The target is a Cupin type-2 domain-containing protein.

Target sequence: MTTPPVTDLAAELREVTAHWTPRVVGRVNDQYVKVAKLLGELTWHAHDAEDEMFLVVSGRLRIQLPDDQEVVLGPGQFHVVPRGVRHNPVADEEVEIVLIETVTTAHTGDVVVPGTVPVERQAGDFR

Starting nanobody, numbered sequentially along the chain: QVQLVESGGGLVQAGGSLRLSCTASGYSVSDLIMAWYRQAPGKERELVAAIFFSGSIHYADSVKGRFTISRDNTKNTVSLQMDSLKPEDTAVYYCNAVLFDEEYGEPDGFWGQGTQVTVSS

Modelled complex:
Amino acid sequence: MTTPPVTDLAAELREVTAHWTPRVVGRVNDQYVKVAKLLGELTWHAHDAEDEMFLVVSGRLRIQLPDDQEVVLGPGQFHVVPRGVRHNPVADEEVEIVLIETVTTAHTGDVVVPGTVPVERQAGDFR
Amino acid sequence: QVQLVESGGGLVQAGGSLRLSCTASGYSVSDLIMAWYRQAPGKERELVAAIFFSGSIHYADSVKGRFTISRDNTKNTVSLQMDSLKPEDTAVYYCNAVLFDEEYGEPDGFWGQGTQVTVSS
Repeated sequence: MTTPPVTDLAAELREVTAHWTPRVVGRVNDQYVKVAKLLGELTWHAHDAEDEMFLVVSGRLRIQLPDDQEVVLGPGQFHVVPRGVRHNPVADEEVEIVLIETVTTAHTGDVVVPGTVPVERQAGDFR
Repeated sequence: QVQLVESGGGLVQAGGSLRLSCTASGYSVSDLIMAWYRQAPGKERELVAAIFFSGSIHYADSVKGRFTISRDNTKNTVSLQMDSLKPEDTAVYYCNAVLFDEEYGEPDGFWGQGTQVTVSS
């Protein structure tokens, strides 16, 4: 029986070189554990297929929600954005976080019908 | 894939100016978070300036008022105008793009090769 390695969040966050680019640091069943640094804002979005947990390690994160609601997270606090809920994460100063989110259908690959080419919109898919 | 090509680095005297340029291919710069980072020898890479999806802009405190980031959607470029340069600004400057594909649910980052900026006393 092999004991899984210990993950040090501070060490993993030091390996994060760009804001908004999550680093996968673990997996529990079909959930990825990621770390990220955020600054500024991403955009209003929703994930149709997955809930998303934001946990603050250091700093302060605001998550804007529908109907002019907002949650504010400090170190040691988390919030789960349910699937389908539009939200906009905002970091007025750099925040370090852990994300937990499910591997989506797109990460397991969709069947491509011969003679059609999926549109790639990012470095790994379509970019 | 997003490919990023930087230009405009060089040697300049303190108090001088340089304009860095980053041309993107594969995606429109209006669909990316575009940023400039810099790394001096022996130091960690640090954010200098960013333009977010909304068009809002962030500057590091150390460059605020001296540097201006701008985006030209027609040329598909992001530029960094650097004025009142100081020896402390000496670093390799990297263009960075973040692509967010809501369908796949995670951001993905891309880097240019870097361009050297050297500010002499």

All structures and outcomes described here were predicted by computer, and none was measured.

The first variant was G26→Q + H58→I + E102→W. G26 in CDR1 had no steady contact, H58 in CDR2 rested on target L39, and E102 in CDR3 lay against target H45 and hydrogen-bonded to the backbone of A46. The combination was expected to hurt badly, and the starting design remained the running best. No reliable pose emerged, so the damage could not be traced to any one mutation.

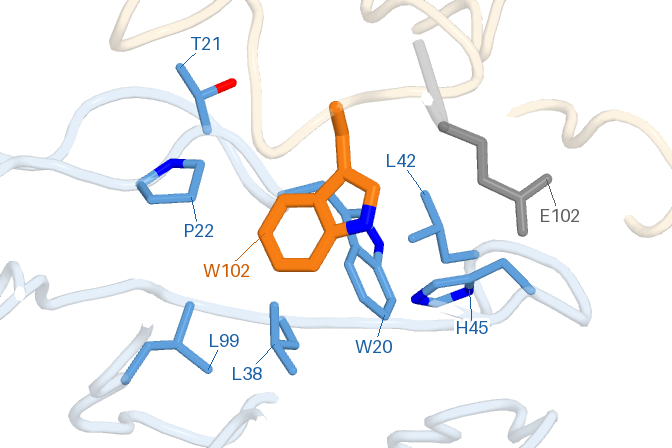
E102→W, with the variant laid onto the earlier pose, shows the old side chain in gray, the new in orange and target residues including W20, L42 and H45 in blue. Dashes in these pictures mark polar contacts in a single prediction; a bond that most other predictions lack is treated as absent in the text.

In F52→Y + S54→Q + Y104→T, the CDR2 residue F52 had covered target L39 and G40, while S54 only grazed target E41 and Y104 in CDR3 grazed target H107. These mutations were expected to help, and all three entered the running best. In a shifted pose, Y52 kept the ring's packing and added a hydrogen bond to the backbone of target L39. Q54 lay along target E41, hydrogen-bonding to it and to the backbone of L42. Binder V98 also reached target W20, whereas T104 merely brushed target H47. The likeliest benefit came from the new hydroxyl and the longer amide, both suited to a loop with exposed polar groups.

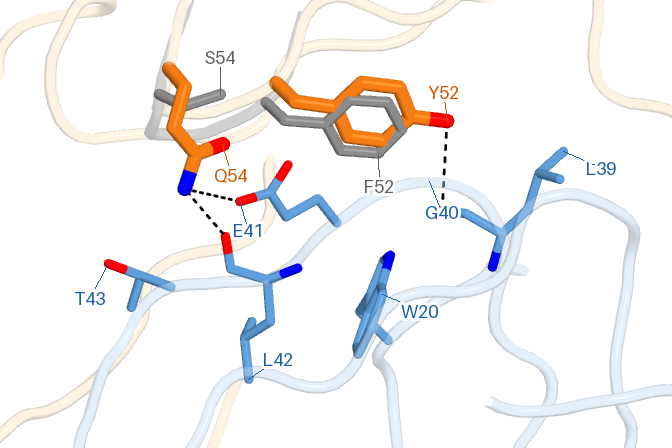
F52→Y + S54→Q is shown beside target L39, G40, E41 and L42.

I33→L + Y52→R + D108→L altered a CDR1 contact with target W20, the tyrosine on target L39 and G40, and a CDR3 aspartate at the fringe of W20. The variant was expected to hurt severely and was discarded. It could not be placed with confidence. Trading a flat ring for a flexible, charged chain may have cost the fit at position 52, though the other mutations could have contributed.

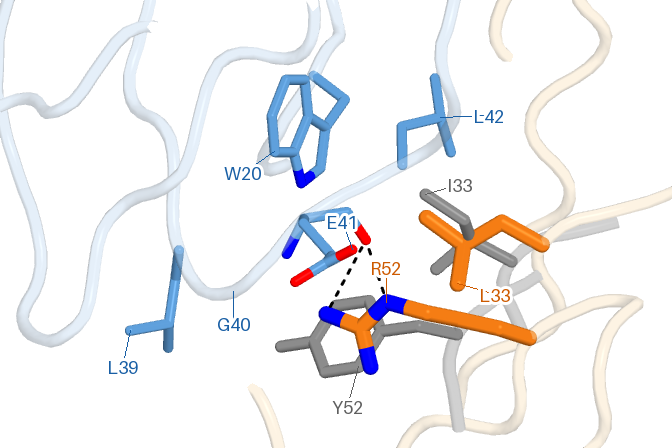
Y52→R + I33→L is shown near target W20, L39 and G40.

H58→M + F100→H replaced the histidine on target L39 and a CDR3 phenylalanine that spanned target L42, T43 and H45. This pair was expected to hurt greatly, leaving the running best unchanged. Again no dependable pose was found. Histidine may have been too polar for position 100, but H58 had now been replaced in two variants without a pose, so its loss was also suspect.

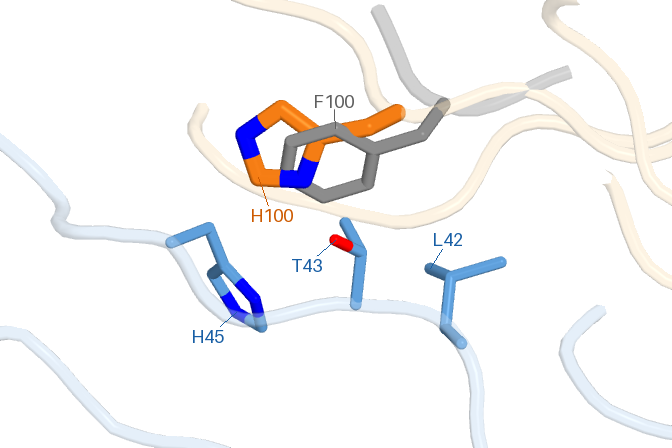
F100→H is shown with target L42, T43 and H45.

Next came Q54→K + E106→Y + G109→S. Q54 had bonded to target E41 and L42. In CDR3, E106 had formed a salt bridge with target K34 despite the like charge of target E101 nearby, and G109 had skimmed target T21. The set was expected to hurt and was not kept. K54 formed a salt bridge with target E41, Y106 packed on target H47 and E101 and bonded to E50, and S109 bonded to target T21. These gains apparently did not make up for losing the K34 bridge and the backbone bond to L42.

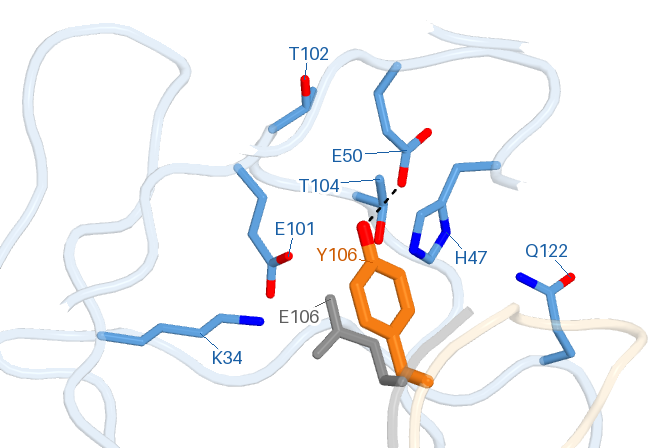
E106→Y is shown among target K34, H47, E50 and E101.

Y52→L + G105→L + P107→G changed the tyrosine on target L39 and G40, a CDR3 glycine just touching target H47, and a CDR3 proline seated on target W20 and P22. It was expected to hurt substantially and was set aside. The pose moved, L52 turned to target W20, and Q54 lost its bond to the target L42 backbone. L105 found target E52, F54 and L99, but G107 made only glancing contact. Giving up two well-seated rings probably outweighed the new packing.

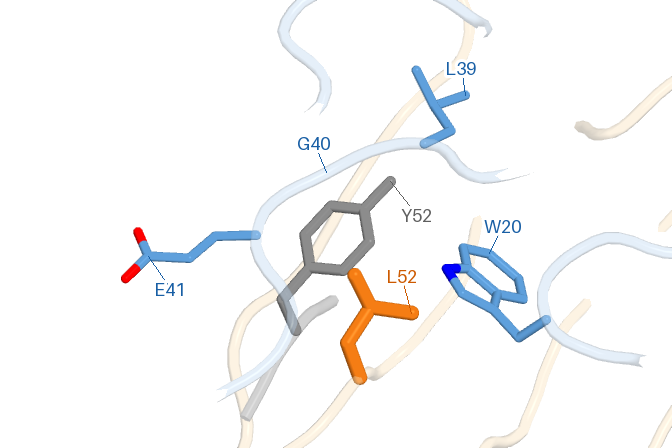
Y52→L is shown with target W20, L39, G40 and E41.

F53→I + F100→L replaced two aromatic residues with aliphatic ones. F53 in CDR2 had touched target L42 and T43, as had F100, which also reached H45. The pair was expected to help greatly and became part of the running best. I53 now touched only target T43, and L100 only H45. Binder I33 gained target L42 and T104 bonded through the backbone with target H47, while framework Y37 lost a hydrogen bond to target H19. Two bulky rings may have crowded this ridge, with smaller side chains letting the binder settle more closely.

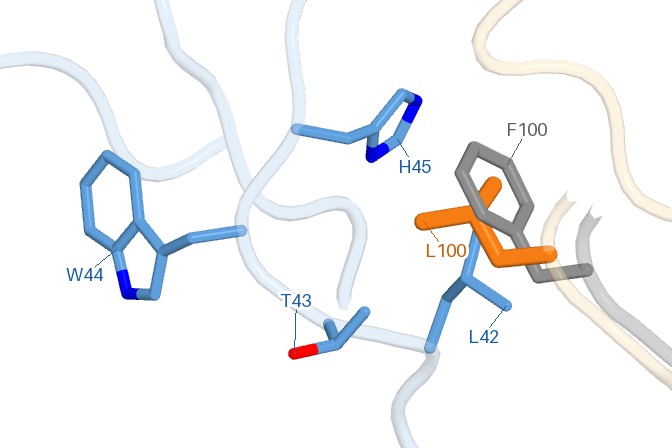
F100→L is shown against target L42, T43, W44 and H45.

Both mutations in V98→I + G105→H lay in CDR3, where V98 rested on target W20 and G105 skirted target H45, A46 and H47. They were expected to make little difference, so the running best stood. I98 kept the W20 contact. H105 packed on target A46 and bonded to its backbone, but binder T104 lost its bond with target H47, perhaps making an even trade.

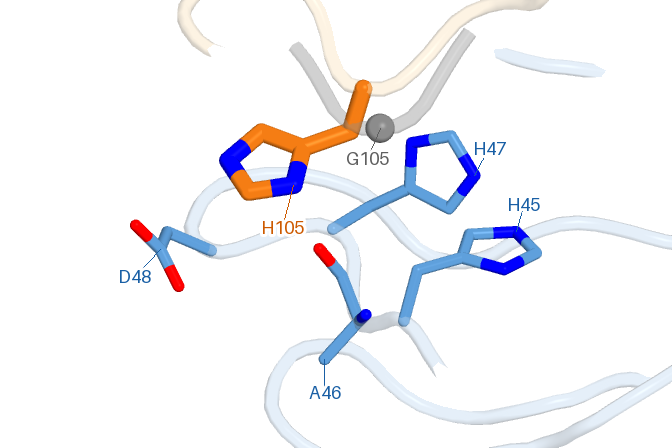
G105→H is shown beside target H45, A46 and H47.

In I33→N + Y52→F + T104→M, the isoleucine had packed on target W20 and L42, the tyrosine had bonded to the target L39 backbone, and the threonine had its backbone bond with target H47. The variant was expected to hurt heavily and was dropped. N33 bonded to the target E41 backbone and still touched L42, but left W20. F52 packed as before without the hydrogen bond, and M104 met target A106. A polar amide probably suited the hydrophobic patch poorly, and the missing hydroxyl may have added to the cost.

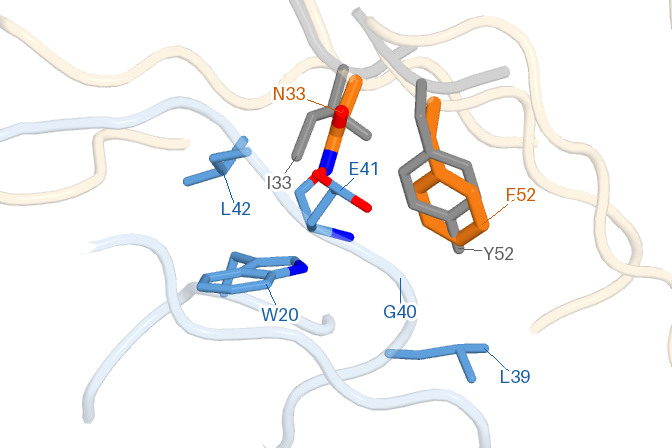
Y52→F + I33→N is shown near target W20, L39, E41 and L42.

P107→L + G109→A changed the proline on target W20 and P22 and the glycine at the edge of target T21. Together they were expected to help, and both joined the running best. L107 held the proline's partners and extended to target L42, while the methyl of A109 settled on target T21. Fuller hydrophobic packing seemed to outweigh the loss of the bond between binder T104 and target H47.

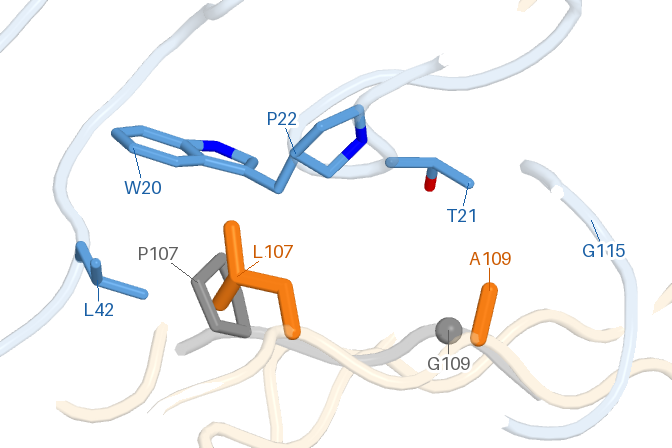
P107→L + G109→A is shown with target W20, T21, P22 and L42.

Y52→G + D108→Y removed the ring from target L39 and G40 and put one in place of an aspartate with no lasting contact. The exchange was expected to hurt and was not adopted. G52 only brushed target E41, and Y108 found no partner. As the pose shifted, Q54 lost its bond to target E41 and A109 left target T21. The emptied space at position 52 was the more plausible cause.

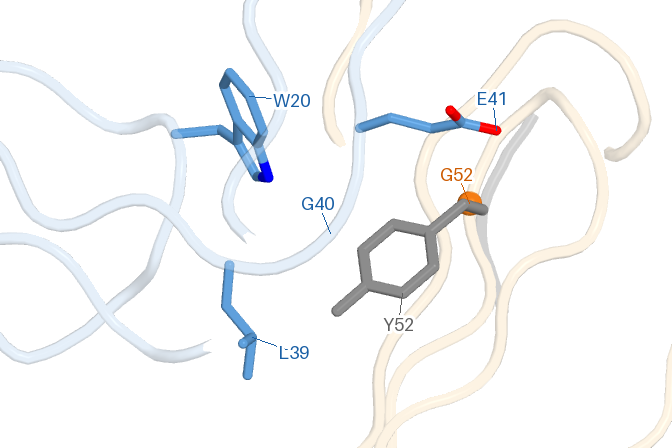
Y52→G is shown beside target L39, G40 and E41.

T104→H + L107→F enlarged a threonine that grazed target A106 and H107 and the leucine on target W20, P22 and L42. This variant was expected to hurt, and the running best was retained. H104 remained peripheral and F107 touched the same three residues as leucine. However, the binder moved, separating its I33 from target L42 and its A109 from target T21, and breaking the bond from Q54 to target E41. The larger ring may have pushed its neighbors out of place.

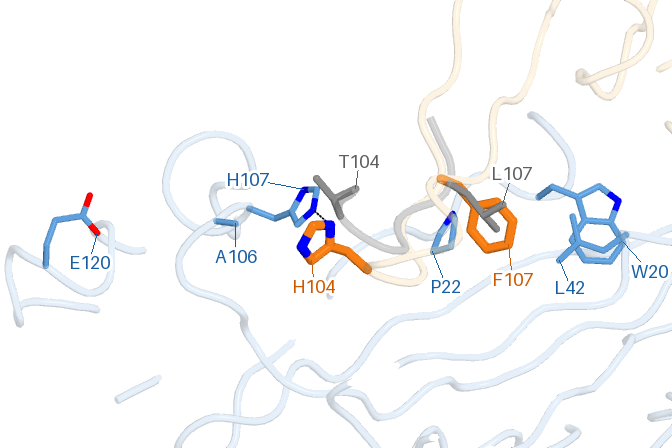
L107→F + T104→H is shown with target W20, P22, L42 and H107.

Another variant, I53→G + T104→Y + E106→N, altered the contact with target T43, the peripheral threonine, and the glutamate that bridged to target K34 and now also packed on H107. It was expected to hurt considerably and was abandoned. In the altered pose, G53 had no steady partner, N106 scarcely reached target A106, and Q54 lost its bond to the target L42 backbone. Binder Y104 packed on the target's own T104, which apparently could not offset the lost packing and charge pairing.

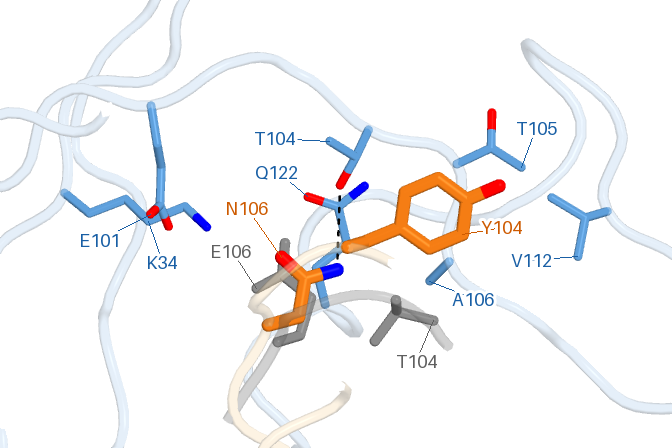
T104→Y + E106→N is shown near target K34, E101, T104 and A106.

T104→V + L107→H + F110→I changed the same threonine, the leucine on target W20, P22 and L42, and a CDR3 phenylalanine with no steady contact. The three were expected to hurt sharply, and none was kept. The pose changed, with H107 lying on target V24 and neither V104 nor I110 engaging the target. A polar ring was probably a poor substitute for leucine on the hydrophobic patch.

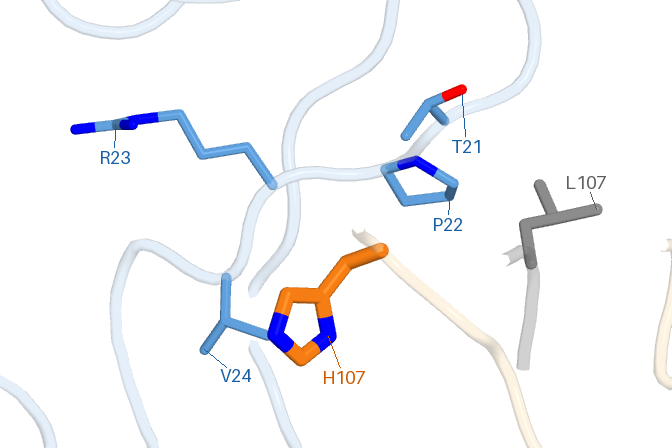
L107→H, with the old binder laid onto the new pose, is shown near target T21, P22, R23 and V24.

E106→L + L107→V replaced the partner of target K34 and shortened the leucine beside it. The pair was expected to hurt and did not displace the running best. The binder shifted, L106 had no stable contact, and V107 retained only target W20. Framework R45 came to rest on target T17, but the loss of both charge and reach probably mattered more.

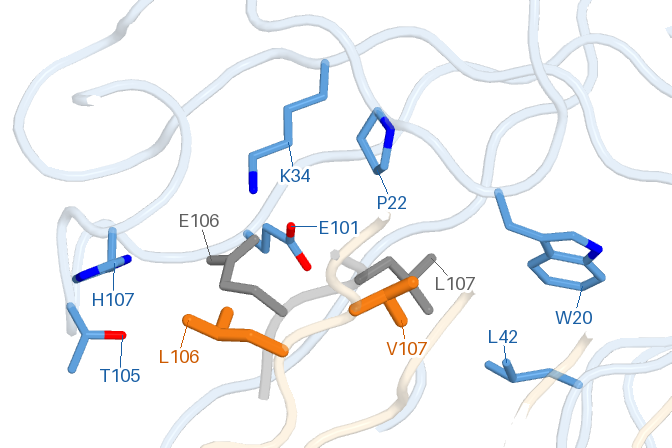
L107→V + E106→L is shown with target W20, P22, K34 and L42.

I53→L + L100→I + D108→S swapped isomers at the contacts with target T43 and H45 and replaced the unengaged aspartate. These mutations were expected to hurt, so they were left behind. The pose shifted, L53 stayed on target T43, I100 touched target L42, T43 and H45, and S108 remained unengaged. The contacts did not explain the decline, although side-chain branching may have mattered.

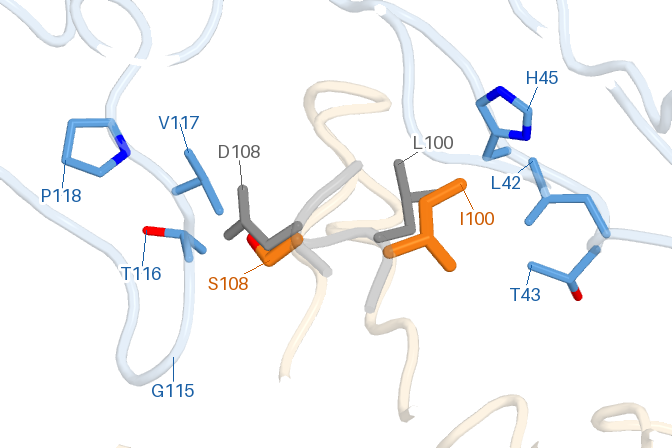
L100→I + D108→S is shown with target L42, T43, H45 and V117.

I33→P + V98→F changed two residues on target W20, the first of which also touched L42. The variant was expected to hurt and was not carried forward. P33 kept only target L42, while F98 covered both W20 and L42. In the shifted pose, binder Y52, I53 and L107 lost their packing on target L39, T43 and W20, respectively. The phenyl ring may have taken space that its neighbors needed, or proline may have distorted CDR1.

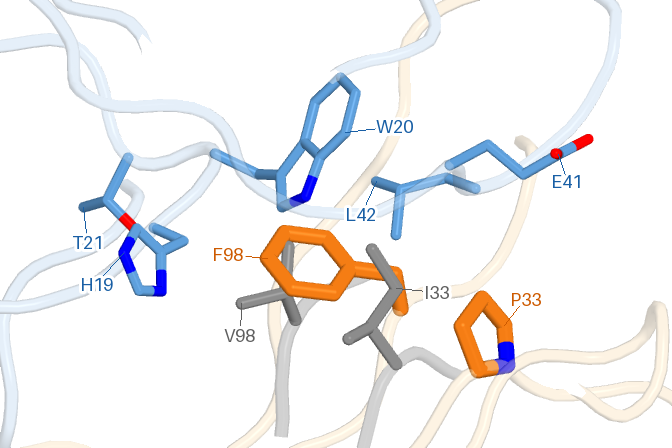
V98→F + I33→P is shown around target W20, E41 and L42.

The overall best design carried F52→Y + F53→I + S54→Q + F100→L + Y104→T + P107→L + G109→A. Together these mutations were expected to help greatly relative to the start, and the interface was predicted with confidence.

Final sequence: QVQLVESGGGLVQAGGSLRLSCTASGYSVSDLIMAWYRQAPGKERELVAAIYIQGSIHYADSVKGRFTISRDNTKNTVSLQMDSLKPEDTAVYYCNAVLLDEETGELDAFWGQGTQVTVSS

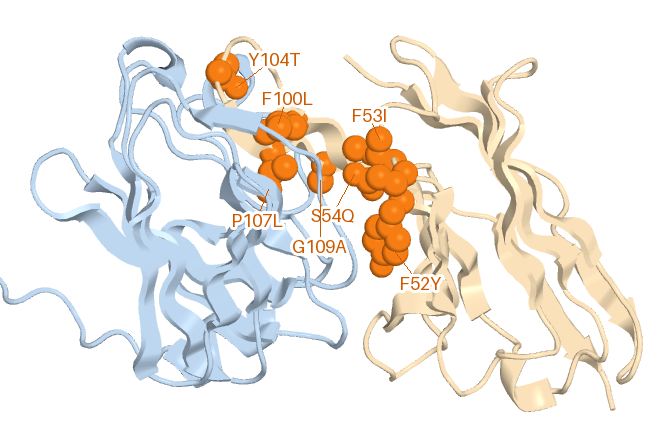
The whole final complex is shown with the target in pale blue, the binder in pale orange and the side chains that differ from the start as orange spheres.

For this target, the predictions favored moderately sized hydrophobic side chains around target W20, P22 and L42, supplied by binder I33, V98 and L107, with isoleucine tolerated at 98 and a small A109 on target T21. Binder I53 and L100 were preferred to a pair of phenylalanines over target T43 and H45. Along the target loop from L39 to L42, the favored residues combined packing with backbone hydrogen bonds, as binder Y52 and Q54 did, with H58 alongside. Binder E106 supplied a negative charge for target K34, and every variant that removed it fared worse. Framework Y37, R45, L47 and W111 completed the interface against target T17 to H19.

The predictions argued against polar residues at binder positions 33, 100 and 107, large rings at 98 or 107, glycine at 52, 53 or 107, and replacing Y52 or H58. Because mutations always came in groups, these preferences were inferences from combinations. Across those combinations, extra contacts seldom paid off when they came at the expense of established ones.